Substitutions in a minibinder against a rhamnogalacturonan lyase domain-containing protein

The target, from an Acidobacteriota bacterium: MIKRLVFSTVFLTLSLSAQDLTITARVTFDKADGRKVNAGQAVVWLSPQDSHSNVAPPTSVQSPRLVQHNKTFEPHVLVVPAGSLVAFPNRDPFFHNVFSLFDGKRFDLGLYEAGSSRDVRFNKPGISYIFCNIHPEMSAVVISLDTPYYAIASPEGELVVPHVPPGKYTLHLWYEGALPEILRALSREVIVSEANTTLGVLHLPQAPLSAAHKNLYGRDYDPPVPASPTYARP

The starting binder, 75 residues long: MKKMYIITHENYDGLAKIIEDKGGKIVQSWTRSYFQFFRVETSYSLEELKEKFKDNKYIVFIRKSLVSKEQIPYL

Here is the predicted structure of the unmutated complex.
């Protein structure tokens, strides 16, 4: 009566999964006179070059919105996954308009009243510049991404991109006032590894500063005491 | 009858003069990002303005203004 002892050799396969890395950088504007200016709200993202790699799906943003308040858009820079539905609530006691310009989703939400809200779906990756037809000072940017590997620079210009798998990426940048040609010229290949977790200092060409609007009102001077209500409906 | 439009373009010198030479009266101007904006008073229709600027590579967009000249001081 011979019992066959089958020794099942359990191969403990230690899956050496490549650890996700934290990628750091700092962004500066180098002025023509050699001064440095922090590039707060500059955005970087890493697009995987390896199309068959294990790329994490884009992380959803909960209830993304661009709020109209105090004649501003809040936030000024909004990063969302491609396919996101973004709300544009008017939280001012007067009418606003919201429209977009080139490079991304094109829309015009028309004139809408205090307390109302309208939604826009950003279904493709791209950069959408957002303005108001009424208030010149109002601007924002919606950056729609198909990668979760991004960061918005701190006011000090610091960037931290968490959870990046080792691999080859294209580094992309956006910053205020940069022409699309400049942004394309700044894109480059980067290799992310345990030995290479910093991008160092990213020196950006000086973008045009947000100029004060040029008030030409005085050339065609109106009466000093106008009869029109402030923010009258069109 | 006078009409109001916003003309938006890439920021470059000399566009204000081009607008004025084509019969537009600039009432307001401002810059955001790499765009320059002009609020323009004219008797031309939107279609006539688009035709006048059709060959300008820096013009991004022409649209109806939602504010009148008289409303600008109160914005």
């Amino acid at each position: 009566m011979i019992k066959r002892l089958v020794f099942s050799t359990v191969f403990l396969t230690l899956s050496l999964s490549a650890q996700d890395l934290t990628i750091t950088a700092r962004v500066t504007f180098d002025k023509a006179d050699g001064r440095k200016v922090n590039a707060g709200q500059a955005v970087v993202w890493l697009s995987p070059q390896d199309s068959h790699s294990n790329v994490a799906p884009p992380t959803s943003v909960q209830s993304p919105r661009l709020v109209q308040h105090n004649k501003t858009f809040e936030p000024h820079v909004l990063v969302v996954p491609a396919g996101s539905l973004v709300a544009f609530p008017n939280r001012d006691p007067f009418f606003h308009n919201v429209f977009s310009l080139f490079d991304g989703k094109r829309f015009d939400l028309g004139l809408y009243e205090a307390g109302s809200s309208r939604d826009v779906r950003f279904n493709k990756p791209g950069i959408s510049y957002i303005f108001c037809n009424i208030h010149p000072e109002m601007s924002a940017v919606v950056i729609s991404l198909d990668t979760p590997y991004y960061a918005i620079a701190s006011p000090e210009g610091e960037l931290v991109v968490p959870h990046v798998p080792p691999g080859k990426y294209t580094l992309h940048l956006w910053y205020e006032g940069a022409l699309p040609e400049i942004l394309r010229a700044l894109s480059r290949e980067v290799i992310v590894s345990e030995a290479n977790t910093t991008l160092g200092v990213l020196h950006l060409p000086q973008a045009p500063l947000s100029a004060a609007h040029k008030n030409l009102y005085g050339r065609d001077y109106d009466p000093p005491v106008p009869a029109s209500p402030t923010y009258a409906r069109p | 009858m006078k009409k109001m439009y916003i003309i938006t373009h890439e920021n470059y010198d000399g566009l204000a003069k081009i607008i004025e030479d084509k019969g537009g009266k600039i009432v307001q101007s401002w810059t955001r990002s790499y765009f320059q904006f002009f609020r323009v008073e004219t008797s031309y229709s939107l279609e006539e303005l688009k035709e006048k600027f059709k060959d300008n590579k820096y013009i991004v967009f022409i649209r109806k203004s939602l504010v009148s000249k008289e409303q600008i001081p109160y914005l």

The binder's strands and loops lie across a hydrophobic patch formed by target F99, L101, F102, Y129 and F131, and along the target loop from N133 to E137. Nothing here is measured: the structures and all effects on binding are model predictions. Each round alters the parent, the best design so far, and is compared with it.

1. Binder Y34, in a loop, rests against target Y129, G177, L179 and P180. Does Y34E help or hurt binding? It hurts, in the prediction. The glutamate hydrogen-bonds to Y129 but loses L179 and P180, which probably suit a broad ring better than a charge.

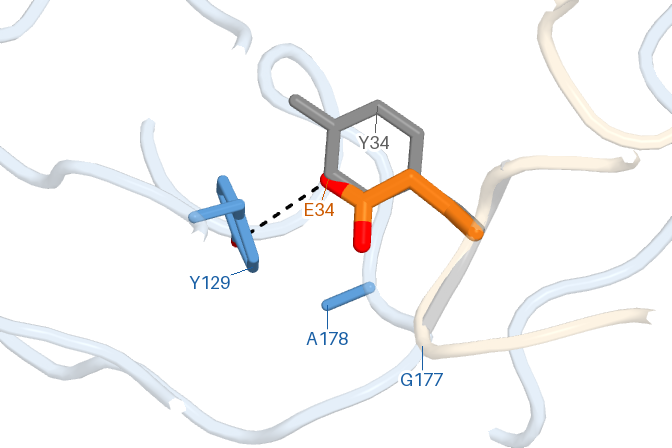
Y34E near target Y129, G177 and A178, with the old binder overlaid on the new pose; in close-ups the old side chain is gray, the new one orange and target residues blue. In every panel, a dashed line is a polar contact in that particular model; some don't hold up in repeat predictions, and the text doesn't count them.

2. Binder V27, in the second strand, has no lasting target contact. Can V27A be regarded as beneficial? No, it is predicted to be highly detrimental. Alanine makes no contact either, so the interface offers no direct explanation; valine may be supporting the binder's sheet.

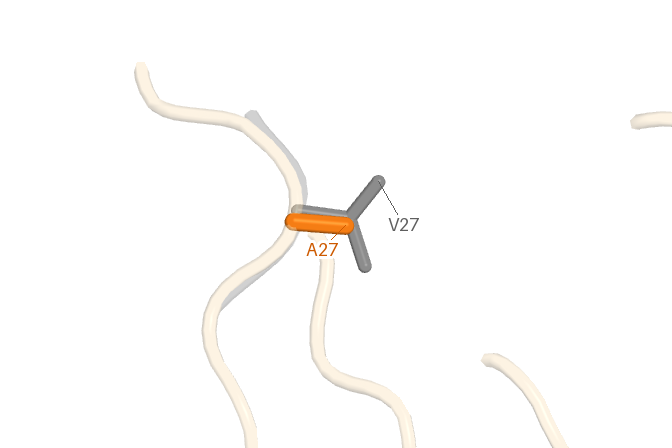
V27A, with the old binder overlaid on the new pose and no target residue close enough to draw.

3. Neighbouring binder I26 also stays clear of the target. Does the I26F variant gain or lose affinity? It loses a great deal of predicted affinity. The ring reaches target Y221, but the binder moves, separating its I6, T8 and R32 from target N133, L101 and F131, respectively. The added bulk may disturb the fit.

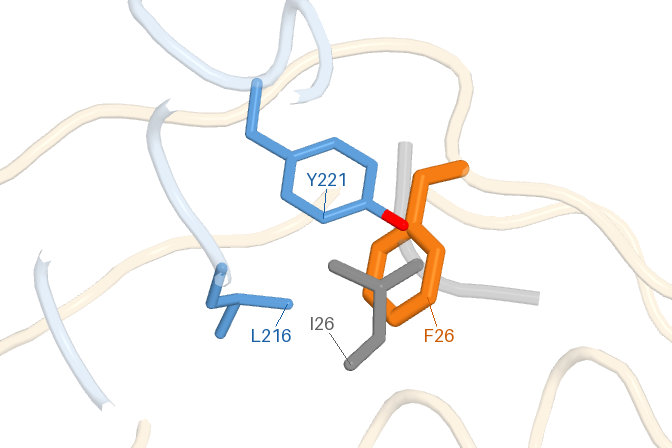
I26F with target L216 and Y221.

4. Binder E20, in the first helix, makes no steady contact. Would E20P bind any differently from the parent? Yes, more weakly, according to the model. Proline adds no contact, and binder R39 and L66 lose backbone hydrogen bonds to target I134 and N133, respectively. Proline's tendency to distort helices is a plausible cause.

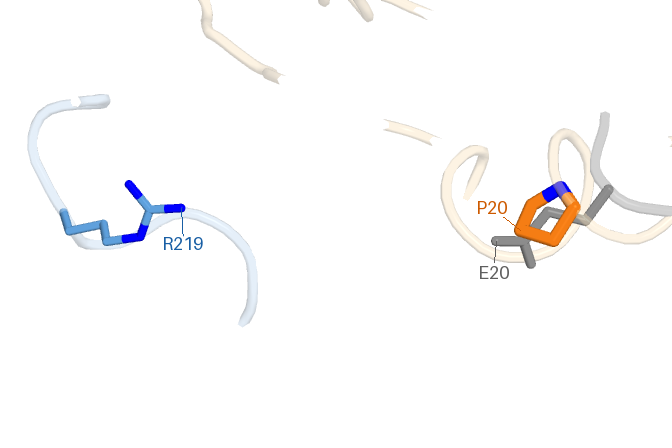
E20P with target R219.

5. Binder S65, in the loop after the fourth strand, grazes target N133. What consequence does S65R have? Predicted binding becomes much weaker. Arginine finds no lasting partner and the binder sits in a different pose, suggesting that a long, charged side chain fits poorly here.

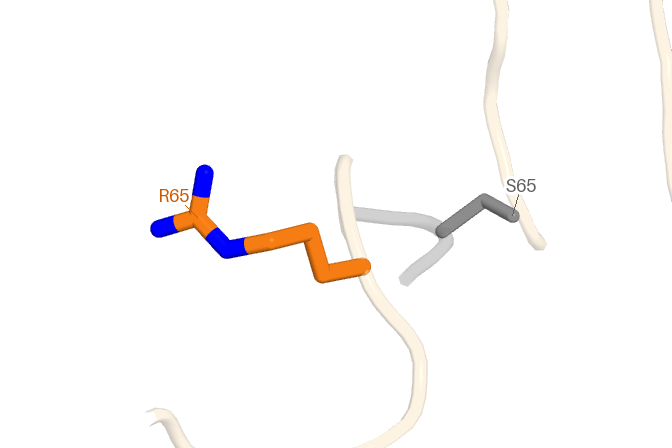
S65R, with the old binder overlaid on the new pose and no target residue near enough to show.

6. Binder R63, in the fourth strand, lies against target F99 and forms a salt bridge with D108. Does R63M help or hurt? It helps predicted binding, and this variant becomes the parent. Methionine gives up the salt bridge, keeps F99 and reaches N133, while binder L75 gains a backbone hydrogen bond to target K71. A slimmer, flexible side chain may fit better beside F99.

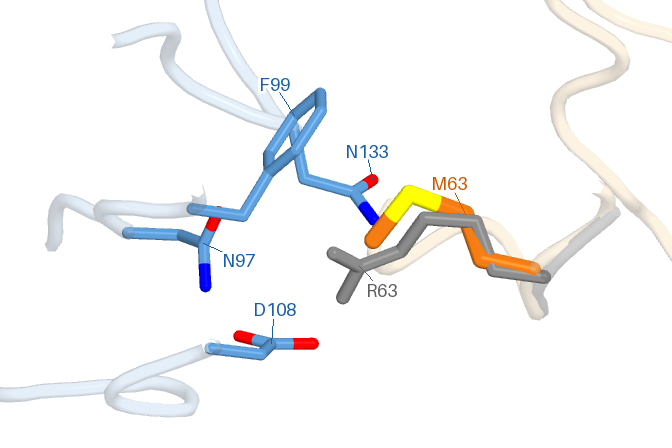
R63M with target N97, F99, D108 and N133.

7. On the binder, W30 covers target P136; R32 lies along F131, E137 and S139 and hydrogen-bonds to the E137 backbone; Y34 meets Y129, L179 and P180; and R39 hydrogen-bonds to the backbone of N133 and I134. Are W30M, R32L, Y34W and R39W together beneficial? No, they are predicted to be severely detrimental. The model cannot place this binder reliably, so its contacts are uncertain. Losing the arginines' hydrogen bonds could matter, but no substitution is isolated.

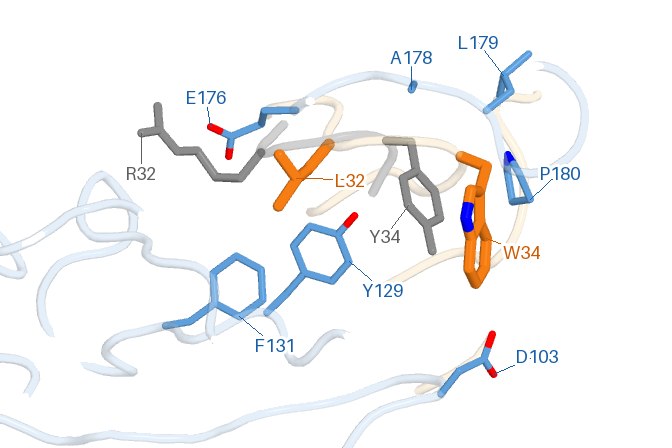
Y34W and R32L with target D103, Y129, F131, E176, A178, L179 and P180.

8. In this parent, binder T8 touches target L101, E20 touches Y217, F35 sits among L101, Y129 and F131, and R39 bonds to the N133 and I134 backbone. Does a variant with T8L, E20M, F35K and R39W gain or lose affinity? Its computed affinity falls sharply. L8 and K35 contact only target F102, M20 has no partner, and W39 merely brushes N133. A charge on the hydrophobic patch and lost hydrogen bonds are both plausible costs, though they cannot be separated.

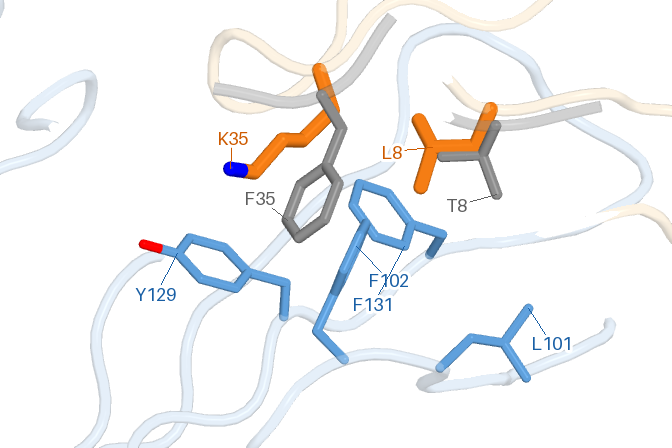
F35K and T8L with target L101, F102, Y129 and F131.

9. Binder Y5 and E10 have no steady contacts, S33 touches target Y129, and M63 touches F99 and N133. Would Y5L, E10A, S33E and M63K together change binding? Yes, the variant is predicted to bind more strongly and becomes the parent. E33 lies against Y129 and F131 and hydrogen-bonds to the G177 backbone, despite the like charge of nearby target E176. K63 keeps F99 and restores the D108 salt bridge. L5 skims F99 and N133, and A10 stays clear. Binder I7 now meets F99 and L101, as I6 and T8 lose their contacts. These gains may explain the result, but no single substitution can be credited.

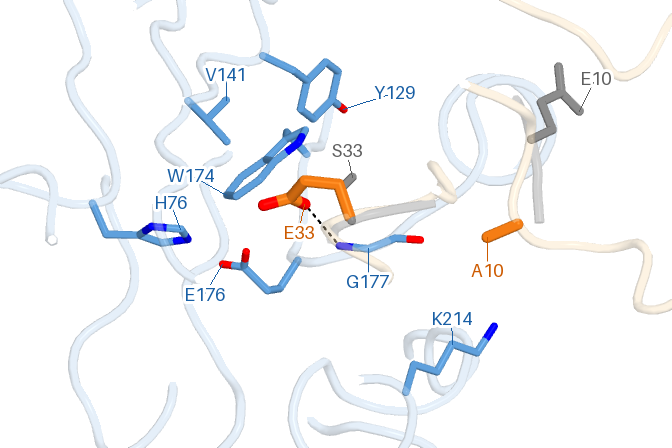
S33E and E10A with target H76, Y129, V141, W174, E176, G177 and K214.

10. Binder L75, the last residue, touches target I134 and makes a backbone hydrogen bond to K71. What does L75I do to binding? Essentially nothing, in the prediction, and the parent stays. Isoleucine keeps I134 but loses the hydrogen bond, so either aliphatic side chain seems adequate.

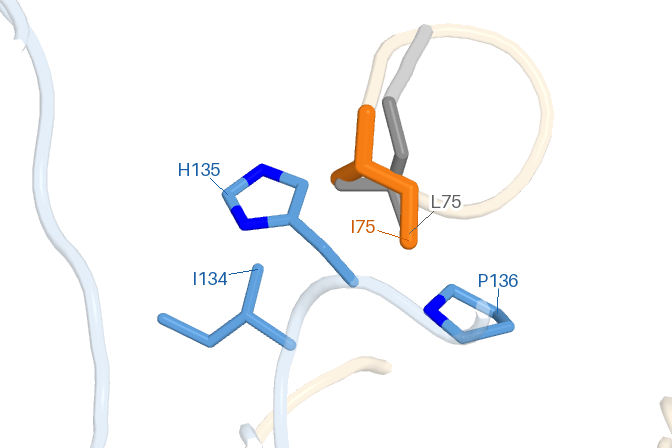
L75I near target I134, H135 and P136, with the old binder overlaid on the new pose.

11. Binder I72, in the terminal loop, has no steady target contact. Does I72V help or hurt? It hurts modelled binding. Valine makes no contact either, yet binder L66 and V67 leave target I134, and W30 loses its hydrogen bond to the P136 backbone. Isoleucine may help hold this loop in shape.

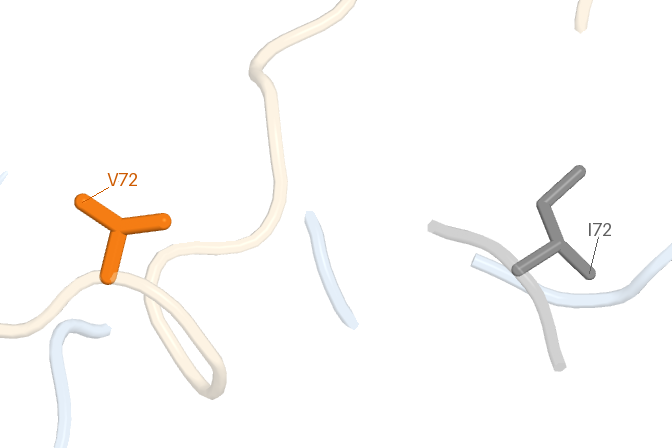
I72V, with the old binder overlaid on the new pose and no target residue within drawing range.

12. Binder S65 still only grazes target N133. Can S65A be considered beneficial? No, it is predicted to be detrimental. Alanine keeps that light touch, but binder L66 leaves target I134, while W30 and R39 lose hydrogen bonds to P136 and N133, respectively. Since arginine also fares worse here, serine's small size and hydroxyl may together set the loop's shape.

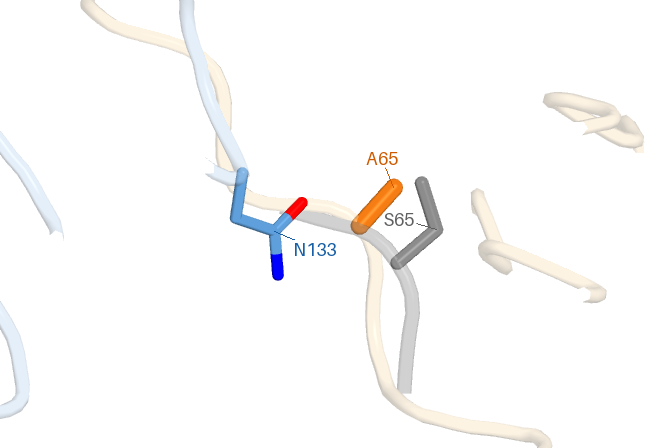
S65A with target N133.

13. Binder Y34 meets target Y129, L179 and P180; F35 nestles among L101, F102, Y129 and F131; V60 touches F102; and V67 touches I134. Do Y34F, F35G, V60I and V67L together raise or lower affinity? They lower predicted affinity greatly. F34 and G35 have no lasting contacts, I60 keeps F102, and L67 scarcely reaches I134. Removing the central F35 ring is a likely contributor, though it is not tested alone.

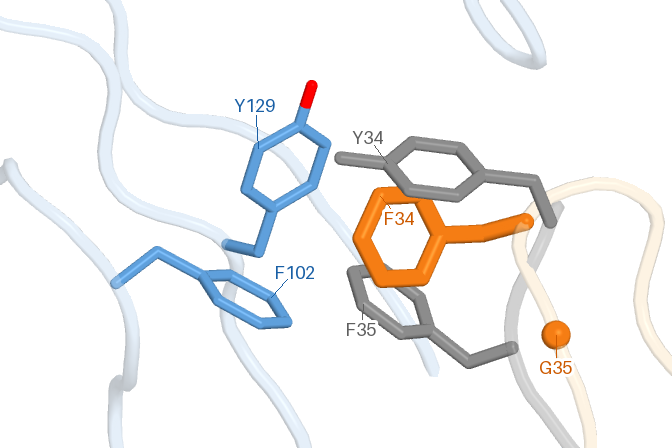
Y34F and F35G near target F102 and Y129, with the old binder overlaid on the new pose.

14. Binder L5 skims target F99 and N133, K25 has no partner, S29 grazes K214 and Y221, and F37 rests on F131. Would L5Y, K25R, S29R and F37M together alter binding? Yes, it is predicted to be far weaker. No dependable placement emerges, so contacts cannot explain the result or single out a substitution.

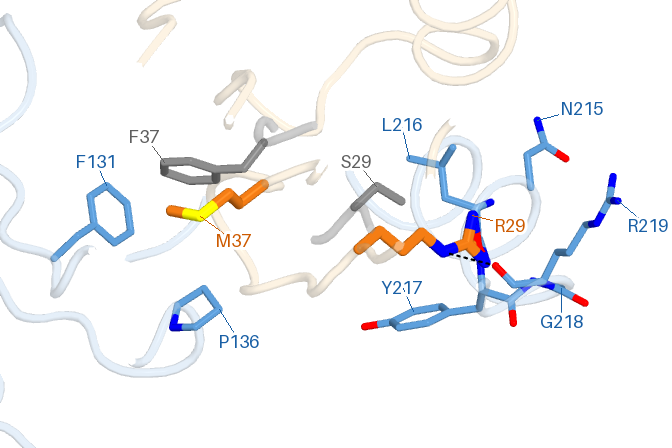
S29R and F37M with target F131, P136 and N215 through R219.

15. Binder F61, in the fourth strand, lies against target L101. What consequence does F61Y have? None to speak of: predicted binding is about the same, and the parent stays. Tyrosine keeps the L101 contact, suggesting room for the extra hydroxyl but little benefit from it.

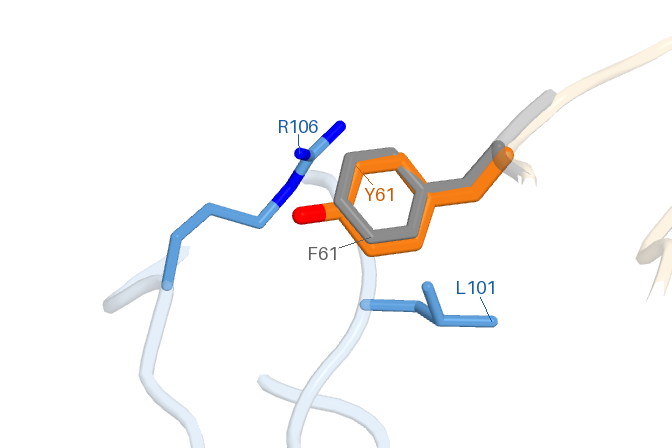
F61Y with target L101 and R106.

The best design overall comes from round 9. It carries Y5L, E10A, S33E and R63K relative to the start, and is predicted to bind better, with a confidently modelled interface.

Its sequence: MKKMLIITHANYDGLAKIIEDKGGKIVQSWTREYFQFFRVETSYSLEELKEKFKDNKYIVFIKKSLVSKEQIPYL

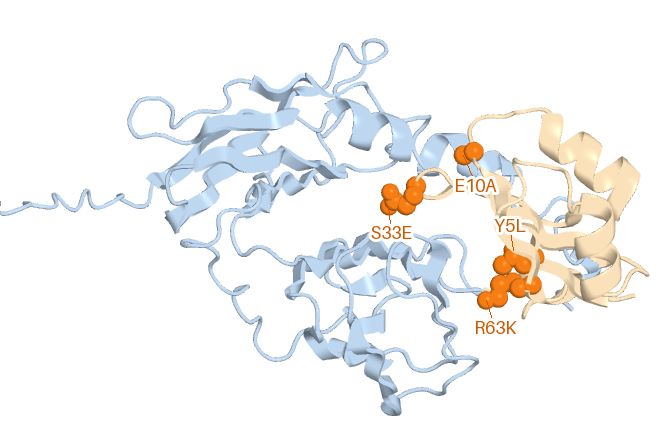
The final complex, with the target pale blue, the binder pale orange and side chains that differ from the start as orange spheres.

The predictions favor nonpolar cover for the target's hydrophobic patch: aromatic rings at binder positions 35, 37 and 61, with aliphatic I7 and V60 alongside and Y34 reaching target L179 and P180. Along the target's N133 to E137 loop, they favor hydrogen bonds from binder W30, R32, R39 and the backbone of K64 and L66, with aliphatic residues at 66, 67 and 75 against target I134. Binder position 63 suits a long, flexible side chain beside target F99: methionine improves on arginine without a salt bridge, and the best design pairs lysine with target D108. Binder E33 is accommodated beside target Y129. Much of this is inferred from contacts and combined substitutions.

In the binder, the predictions argue against glutamate at 34, proline at 20, phenylalanine at 26, and combinations that remove F35 or R39. They also favor keeping V27, S65 and I72, which have little or no target contact but may hold the interface in shape.